# Designing an antibody Fv against a Penicillium C2H2-type domain-containing protein

Target sequence: MVRYSQHSSYQWYTAQRSTNGLNLPALLAPDNRGYTPLYQGERFCRASNCGKDTLATSTNNLRKHYASKYPELILNAAEGRPITVEETTAIALYTALRDTYDARVAATVEAAALNKPAILHSPYRDEKAS

Starting Fv, numbered sequentially along each chain (H: marks heavy, L: marks light, and target residues have no prefix): VH: QVQLQESGPGLVAPSQSLSITCTVSGFLLSFHNVNWVRQPPGKGLEWLGMIKSGGSTAYNSALKSRLSISKDNSKSQVFLKMNSLHTDDTARYYCARDRKTDLLYWGQGTTVTVSS VL: DIVLTQSPASLSASVGETVTITCRASGNVDIHLAWYQQKQGKSPQLLVYYIHFLADGVPSRFSGSGSGTQYSLKINSLQPDDFGSYYCQHYDGVFTFGGGTKLEIK

All structures and effects described here are computed predictions about the binding interface, not measurements.

## The light-chain loops

What happens when L:H52L puts leucine in place of a histidine in CDR-L2?

Result: The swap is predicted to boost binding, and this candidate becomes the current lead. The histidine rests against target T89. Leucine keeps that contact and also reaches Y39 in a target loop, while framework residue L:S67 picks up a contact with T88. A nonpolar side chain probably suits the threonine methyl group and tyrosine ring better than a polar imidazole does.

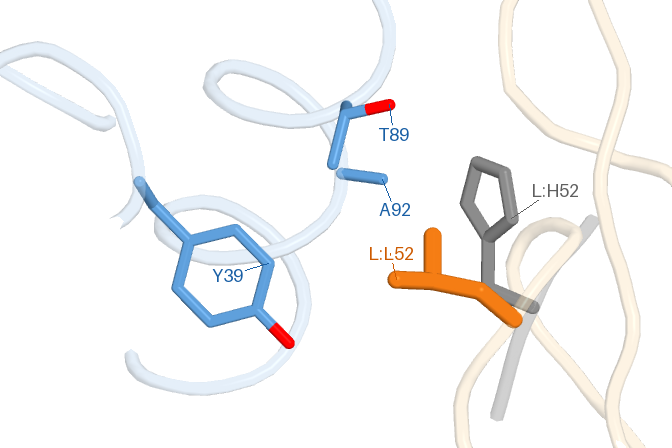
L:H52L is shown with target Y39, T89 and A92, with the old side chain in gray, the new one in orange and the target's residues in blue. Here and below, any dashes link polar atoms that lie close in one sampled model; a bond that most other predictions lack is treated as absent in the text.

How does L:I31Y, an aromatic ring in place of isoleucine in CDR-L1, compare with the current lead?

Result: This candidate is expected to be a much weaker binder. The isoleucine nestles against target I91, A92 and T95, a largely nonpolar patch of helix. With tyrosine there, the complex has no reliable predicted arrangement, so new contacts cannot be described. The ring may simply be too bulky for the space.

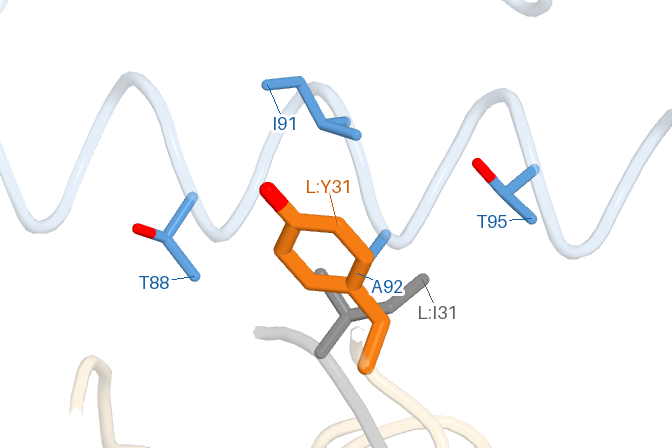
L:I31Y is shown with target T88, I91, A92 and T95.

What is the effect of L:F53Y, which adds a hydroxyl group to a ring in CDR-L2?

Result: It is predicted to diminish binding sharply. The phenylalanine lies across target A92, L93 and A96, whose side chains are all hydrocarbon. The tyrosine version cannot be placed on the target with any certainty. One plausible reason is that the hydroxyl needs extra room and a hydrogen-bond partner, and these side chains offer it no such partner.

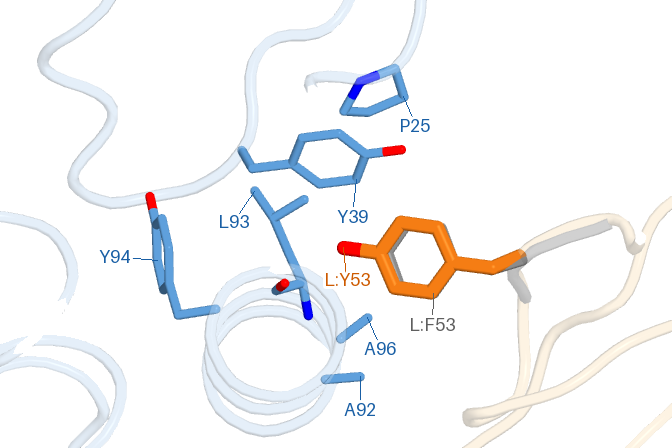
L:F53Y, overlaid on the earlier design's pose, is shown among target residues including Y39, A92, L93 and A96.

How does the design respond to a negative charge in CDR-L1, introduced by L:I31E?

Result: A much weaker binder is expected. Isoleucine's fit against target I91, A92 and T95 gives way to a complex with no dependable pose. Burying a carboxylate means stripping away its water, and this uncharged patch probably offers little in return.

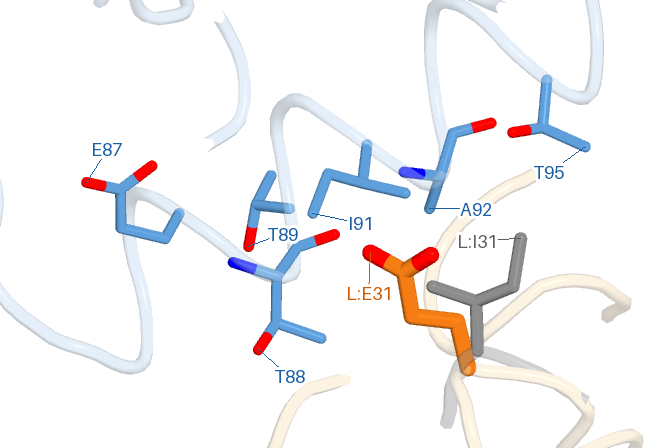
L:I31E, overlaid on the earlier design's pose, is shown among target residues including T88, I91, A92 and T95.

What about L:I31L, which exchanges the same isoleucine for its isomer?

Result: This swap is also predicted to diminish binding greatly, again leaving the pose uncertain. Leucine matches isoleucine in size and greasiness, but it branches one carbon farther from the backbone. That suggests shape matters beside target I91, A92 and T95, and that being hydrophobic is not enough.

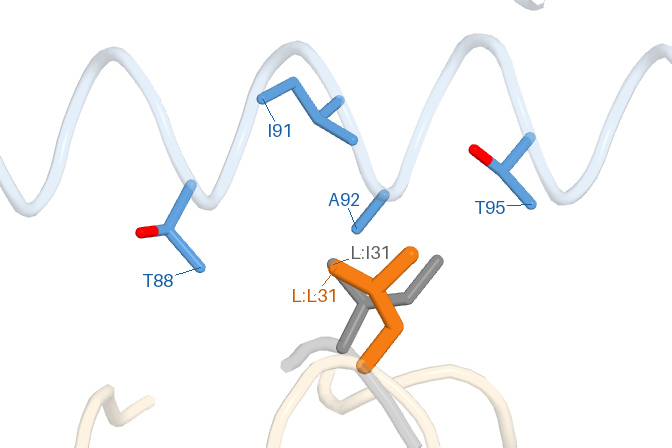
L:I31L is shown with target T88, I91, A92 and T95.

What follows from L:Y50L, which replaces a CDR-L2 tyrosine with leucine?

Result: The candidate is expected to be a stronger binder and takes over as the current lead, carrying both L:L50 and L:L52. The tyrosine touches target T95 and A96 and forms a hydrogen bond with D99. Leucine gives up the bond but keeps the nonpolar contacts. An exposed hydrogen bond may be worth little when water can satisfy both partners, and the smaller side chain may settle more easily against the helix.

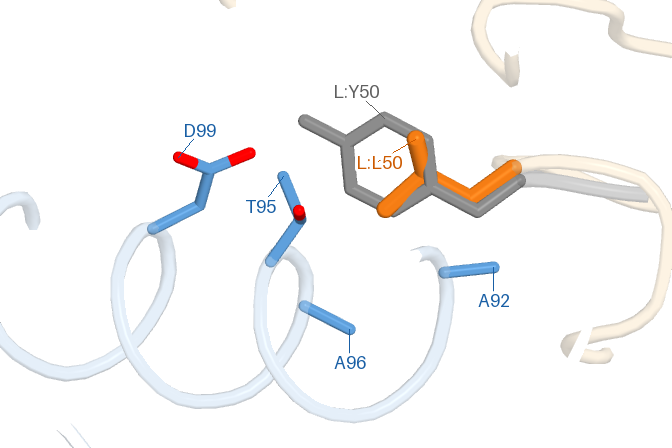
L:Y50L is shown with target A92, T95, A96 and D99.

## The heavy-chain loops and CDR-L2

How does moving a branch point in CDR-H1, through H:L28I, affect the design?

Result: Predicted binding is essentially unchanged, and the current lead stays. The pose moves, but isoleucine touches target E110, A113 and L114 just as leucine does. The hydrogen bond to E110 also survives, which makes sense because it comes from the binder's backbone. This position seems less particular about shape than position 31 of the light chain.

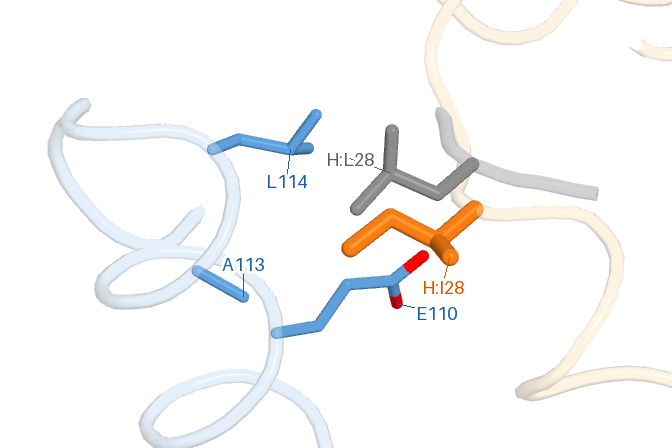
H:L28I is shown with target E110, A113 and L114.

What happens when H:R99E, a charge reversal in CDR-H3, is combined with L:F53M in CDR-L2?

Result: Together they are predicted to diminish binding severely, and no trustworthy pose emerges. H:R99 has no consistent contact with the target, whereas L:F53 covers A92, L93 and A96. A flexible methionine may be a poor substitute for that flat ring, but the charge reversal could also disturb the antibody's own loops. Neither swap is tested alone, so the loss cannot be assigned to one of them.

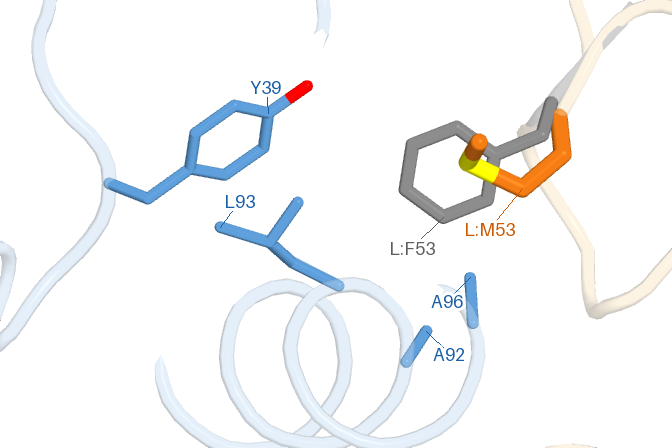
L:F53M, overlaid on the earlier design's pose, is shown with target Y39, A92, L93 and A96.

## CDR-L1 and CDR-L2

How does L:I31Y fare now that the current lead has leucine at light-chain position 50?

Result: Once again, a far weaker binder is expected. This time the contacts can be read, and they show the binder displaced. Tyrosine touches target T88 and I91 but loses A92 and T95, both of which isoleucine reaches. This fits the idea that the ring is too large to sit where isoleucine does.

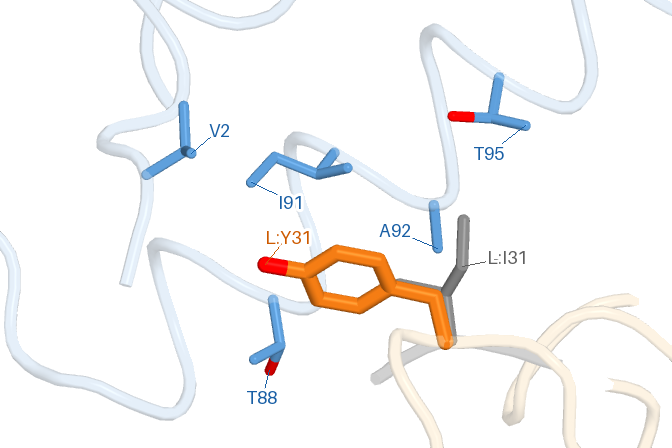
L:I31Y is shown with target V2, T88, I91, A92 and T95.

What does a small polar side chain do at that CDR-L1 position, as in L:I31S?

Result: The swap is predicted to diminish binding by a wide margin. Serine retains target A92 but loses I91 and T95. The binder also changes position, bringing L:S67 against T84, without making up the loss. Serine probably has too little nonpolar surface to cover the patch.

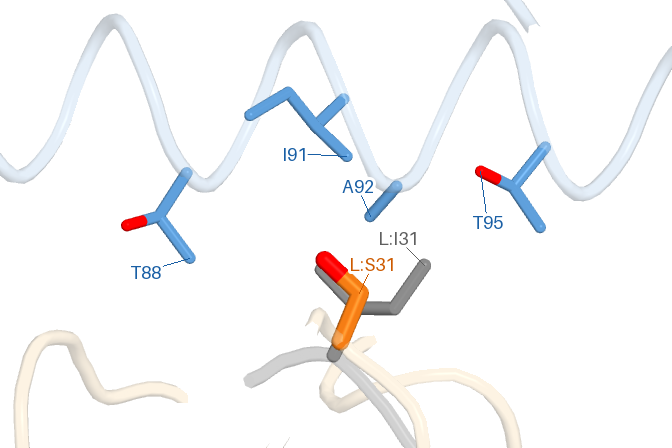
L:I31S is shown with target T88, I91, A92 and T95.

Where does L:L52I, an exchange of isomers in CDR-L2, leave the design?

Result: The candidate is expected to bind about as well as the current lead, which is retained. In that lead, leucine rests on target T89 and no longer makes a steady contact with Y39. Isoleucine only grazes these residues, in a somewhat altered pose. Since the looser contact has no clear cost, nonpolar character may count for more here than an exact fit.

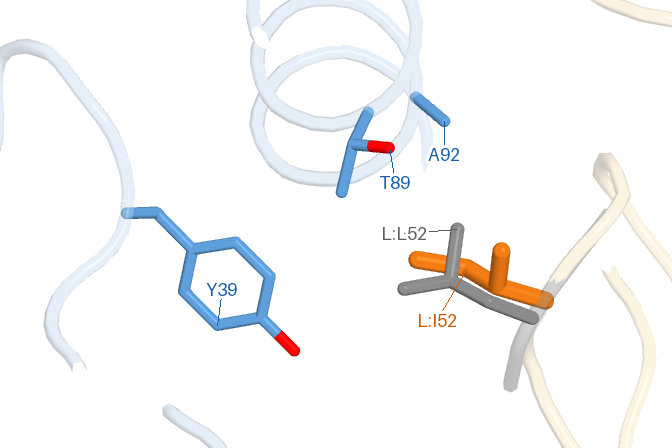
L:L52I is shown with target Y39, T89 and A92.

What comes of making L:V29I and L:I31V together in CDR-L1?

Result: The pair is predicted to boost binding, and both swaps are carried into the current lead. Light-chain position 29 makes no lasting target contact with either side chain. At position 31, valine touches target I91, A92 and T95, as isoleucine does. Valine is likewise nonpolar and branched at the beta carbon, next to the backbone, which may be why it fits. The unchanged contacts do not explain the gain, and neither swap can be credited alone.

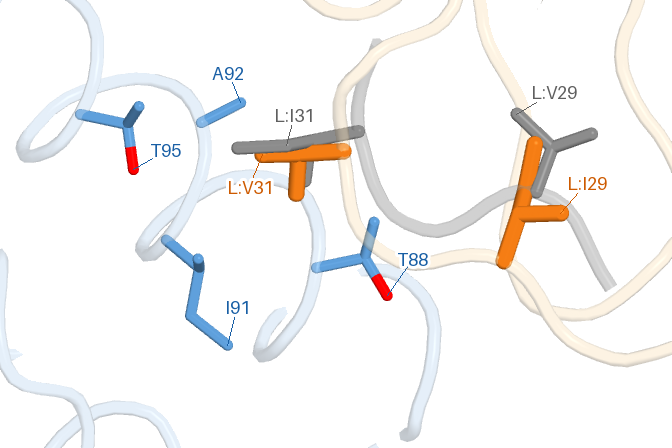
L:I31V and L:V29I are shown with target T88, I91, A92 and T95.

## CDR-H1 and the light-chain loops

How does the design handle H:F31P in CDR-H1 together with L:V31T in CDR-L1?

Result: This candidate is expected to be a much weaker binder, and its pose differs from that of the current lead. H:F31 lies against target V109, E110 and A113, while proline merely brushes E110. On the light chain, threonine keeps I91 and A92 but trades T95 for T88.

Proline removes a broad ring and constrains the backbone. Threonine keeps valine's shape but replaces a methyl group with a polar hydroxyl. Either change could do harm, and this candidate cannot separate them.

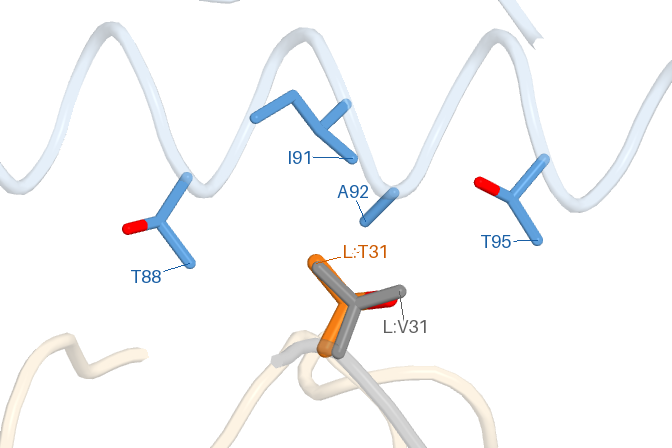
L:V31T is shown with target T88, I91, A92 and T95.

What happens if L:L50Y returns the original tyrosine to CDR-L2?

Result: The reversal is predicted to diminish binding, so leucine stays. Tyrosine keeps target T95 and A96, leans on D99 and restores the hydrogen bond to it. The extra contacts do not explain the outcome, but it agrees with the earlier swap in the opposite direction. In both settings the predictions prefer the compact nonpolar side chain.

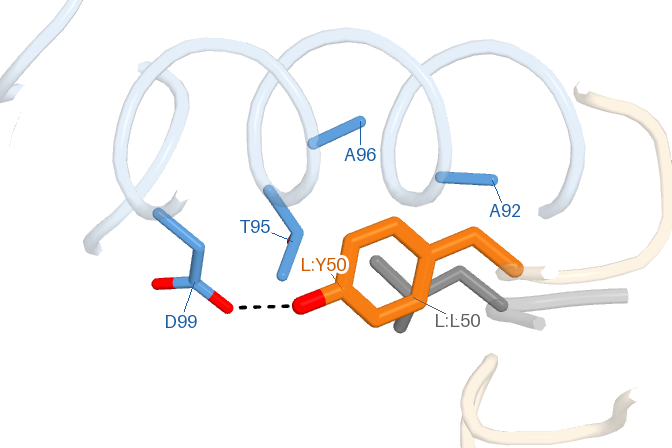
L:L50Y is shown with target A92, T95, A96 and D99.

What is the effect of H:H32N, an amide in place of an imidazole in CDR-H1?

Result: Little change in binding is expected, and the current lead keeps its histidine. Although the pose adjusts, asparagine forms a hydrogen bond with target E110 just as histidine does. Both can donate a hydrogen bond to a carboxylate, which probably makes them interchangeable here.

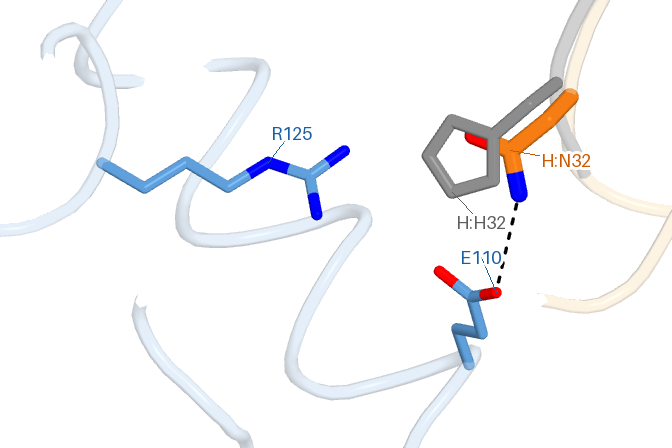
H:H32N is shown with target E110 and R125.

## The whole complex

The best design overall carries L:V29I, L:I31V, L:Y50L and L:H52L, with the heavy chain unchanged. It is expected to be a much stronger binder than the starting Fv, though its modelled interface is only moderately certain.

Final sequence: VH: QVQLQESGPGLVAPSQSLSITCTVSGFLLSFHNVNWVRQPPGKGLEWLGMIKSGGSTAYNSALKSRLSISKDNSKSQVFLKMNSLHTDDTARYYCARDRKTDLLYWGQGTTVTVSS VL: DIVLTQSPASLSASVGETVTITCRASGNIDVHLAWYQQKQGKSPQLLVYLILFLADGVPSRFSGSGSGTQYSLKINSLQPDDFGSYYCQHYDGVFTFGGGTKLEIK

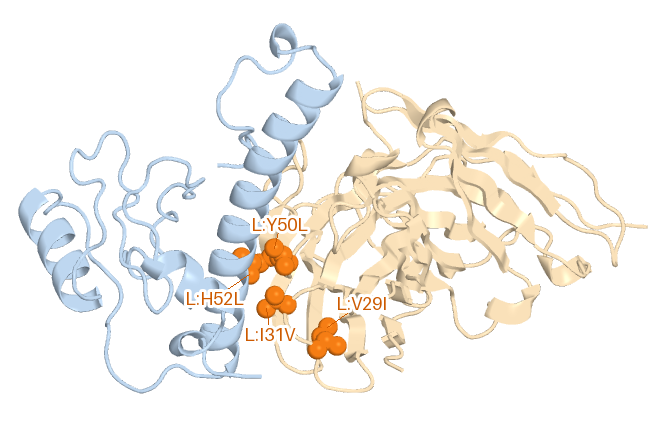
The whole final complex is shown with the target in pale blue, the binder in pale orange and the side chains that differ from the start as orange spheres.

## What this target wants from a binder

The predictions favor nonpolar light-chain side chains against the target's helical surface from V85 to A96. Position 31 needs a compact, beta-branched hydrocarbon against I91, A92 and T95: isoleucine, or valine as tested alongside L:I29. L:F53 supplies a plain aromatic ring over A92, L93 and A96. Leucine is preferred at position 50, against T95 and A96, and either leucine or isoleucine serves at position 52, near T89. Framework residue L:S67 adds contacts with V85 and T88.

On the heavy chain, the predictions favor keeping CDR-H1 gathered around target E110. Position 28 accepts leucine or isoleucine, bonding to E110 through its backbone and touching L114. Position 32 accepts histidine or asparagine as a hydrogen-bond partner for E110, and H:F31 covers V109, E110 and A113.

The predictions argue against tyrosine, glutamate, serine and even leucine at light-chain position 31, against a hydroxyl on L:F53, and against tyrosine at light-chain position 50 despite its bond to D99. The pairs H:R99E with L:F53M and H:F31P with L:V31T are also disfavored, though their separate effects are unknown. Overall, well-shaped nonpolar side chains on the light chain are favored over added bulk or polarity.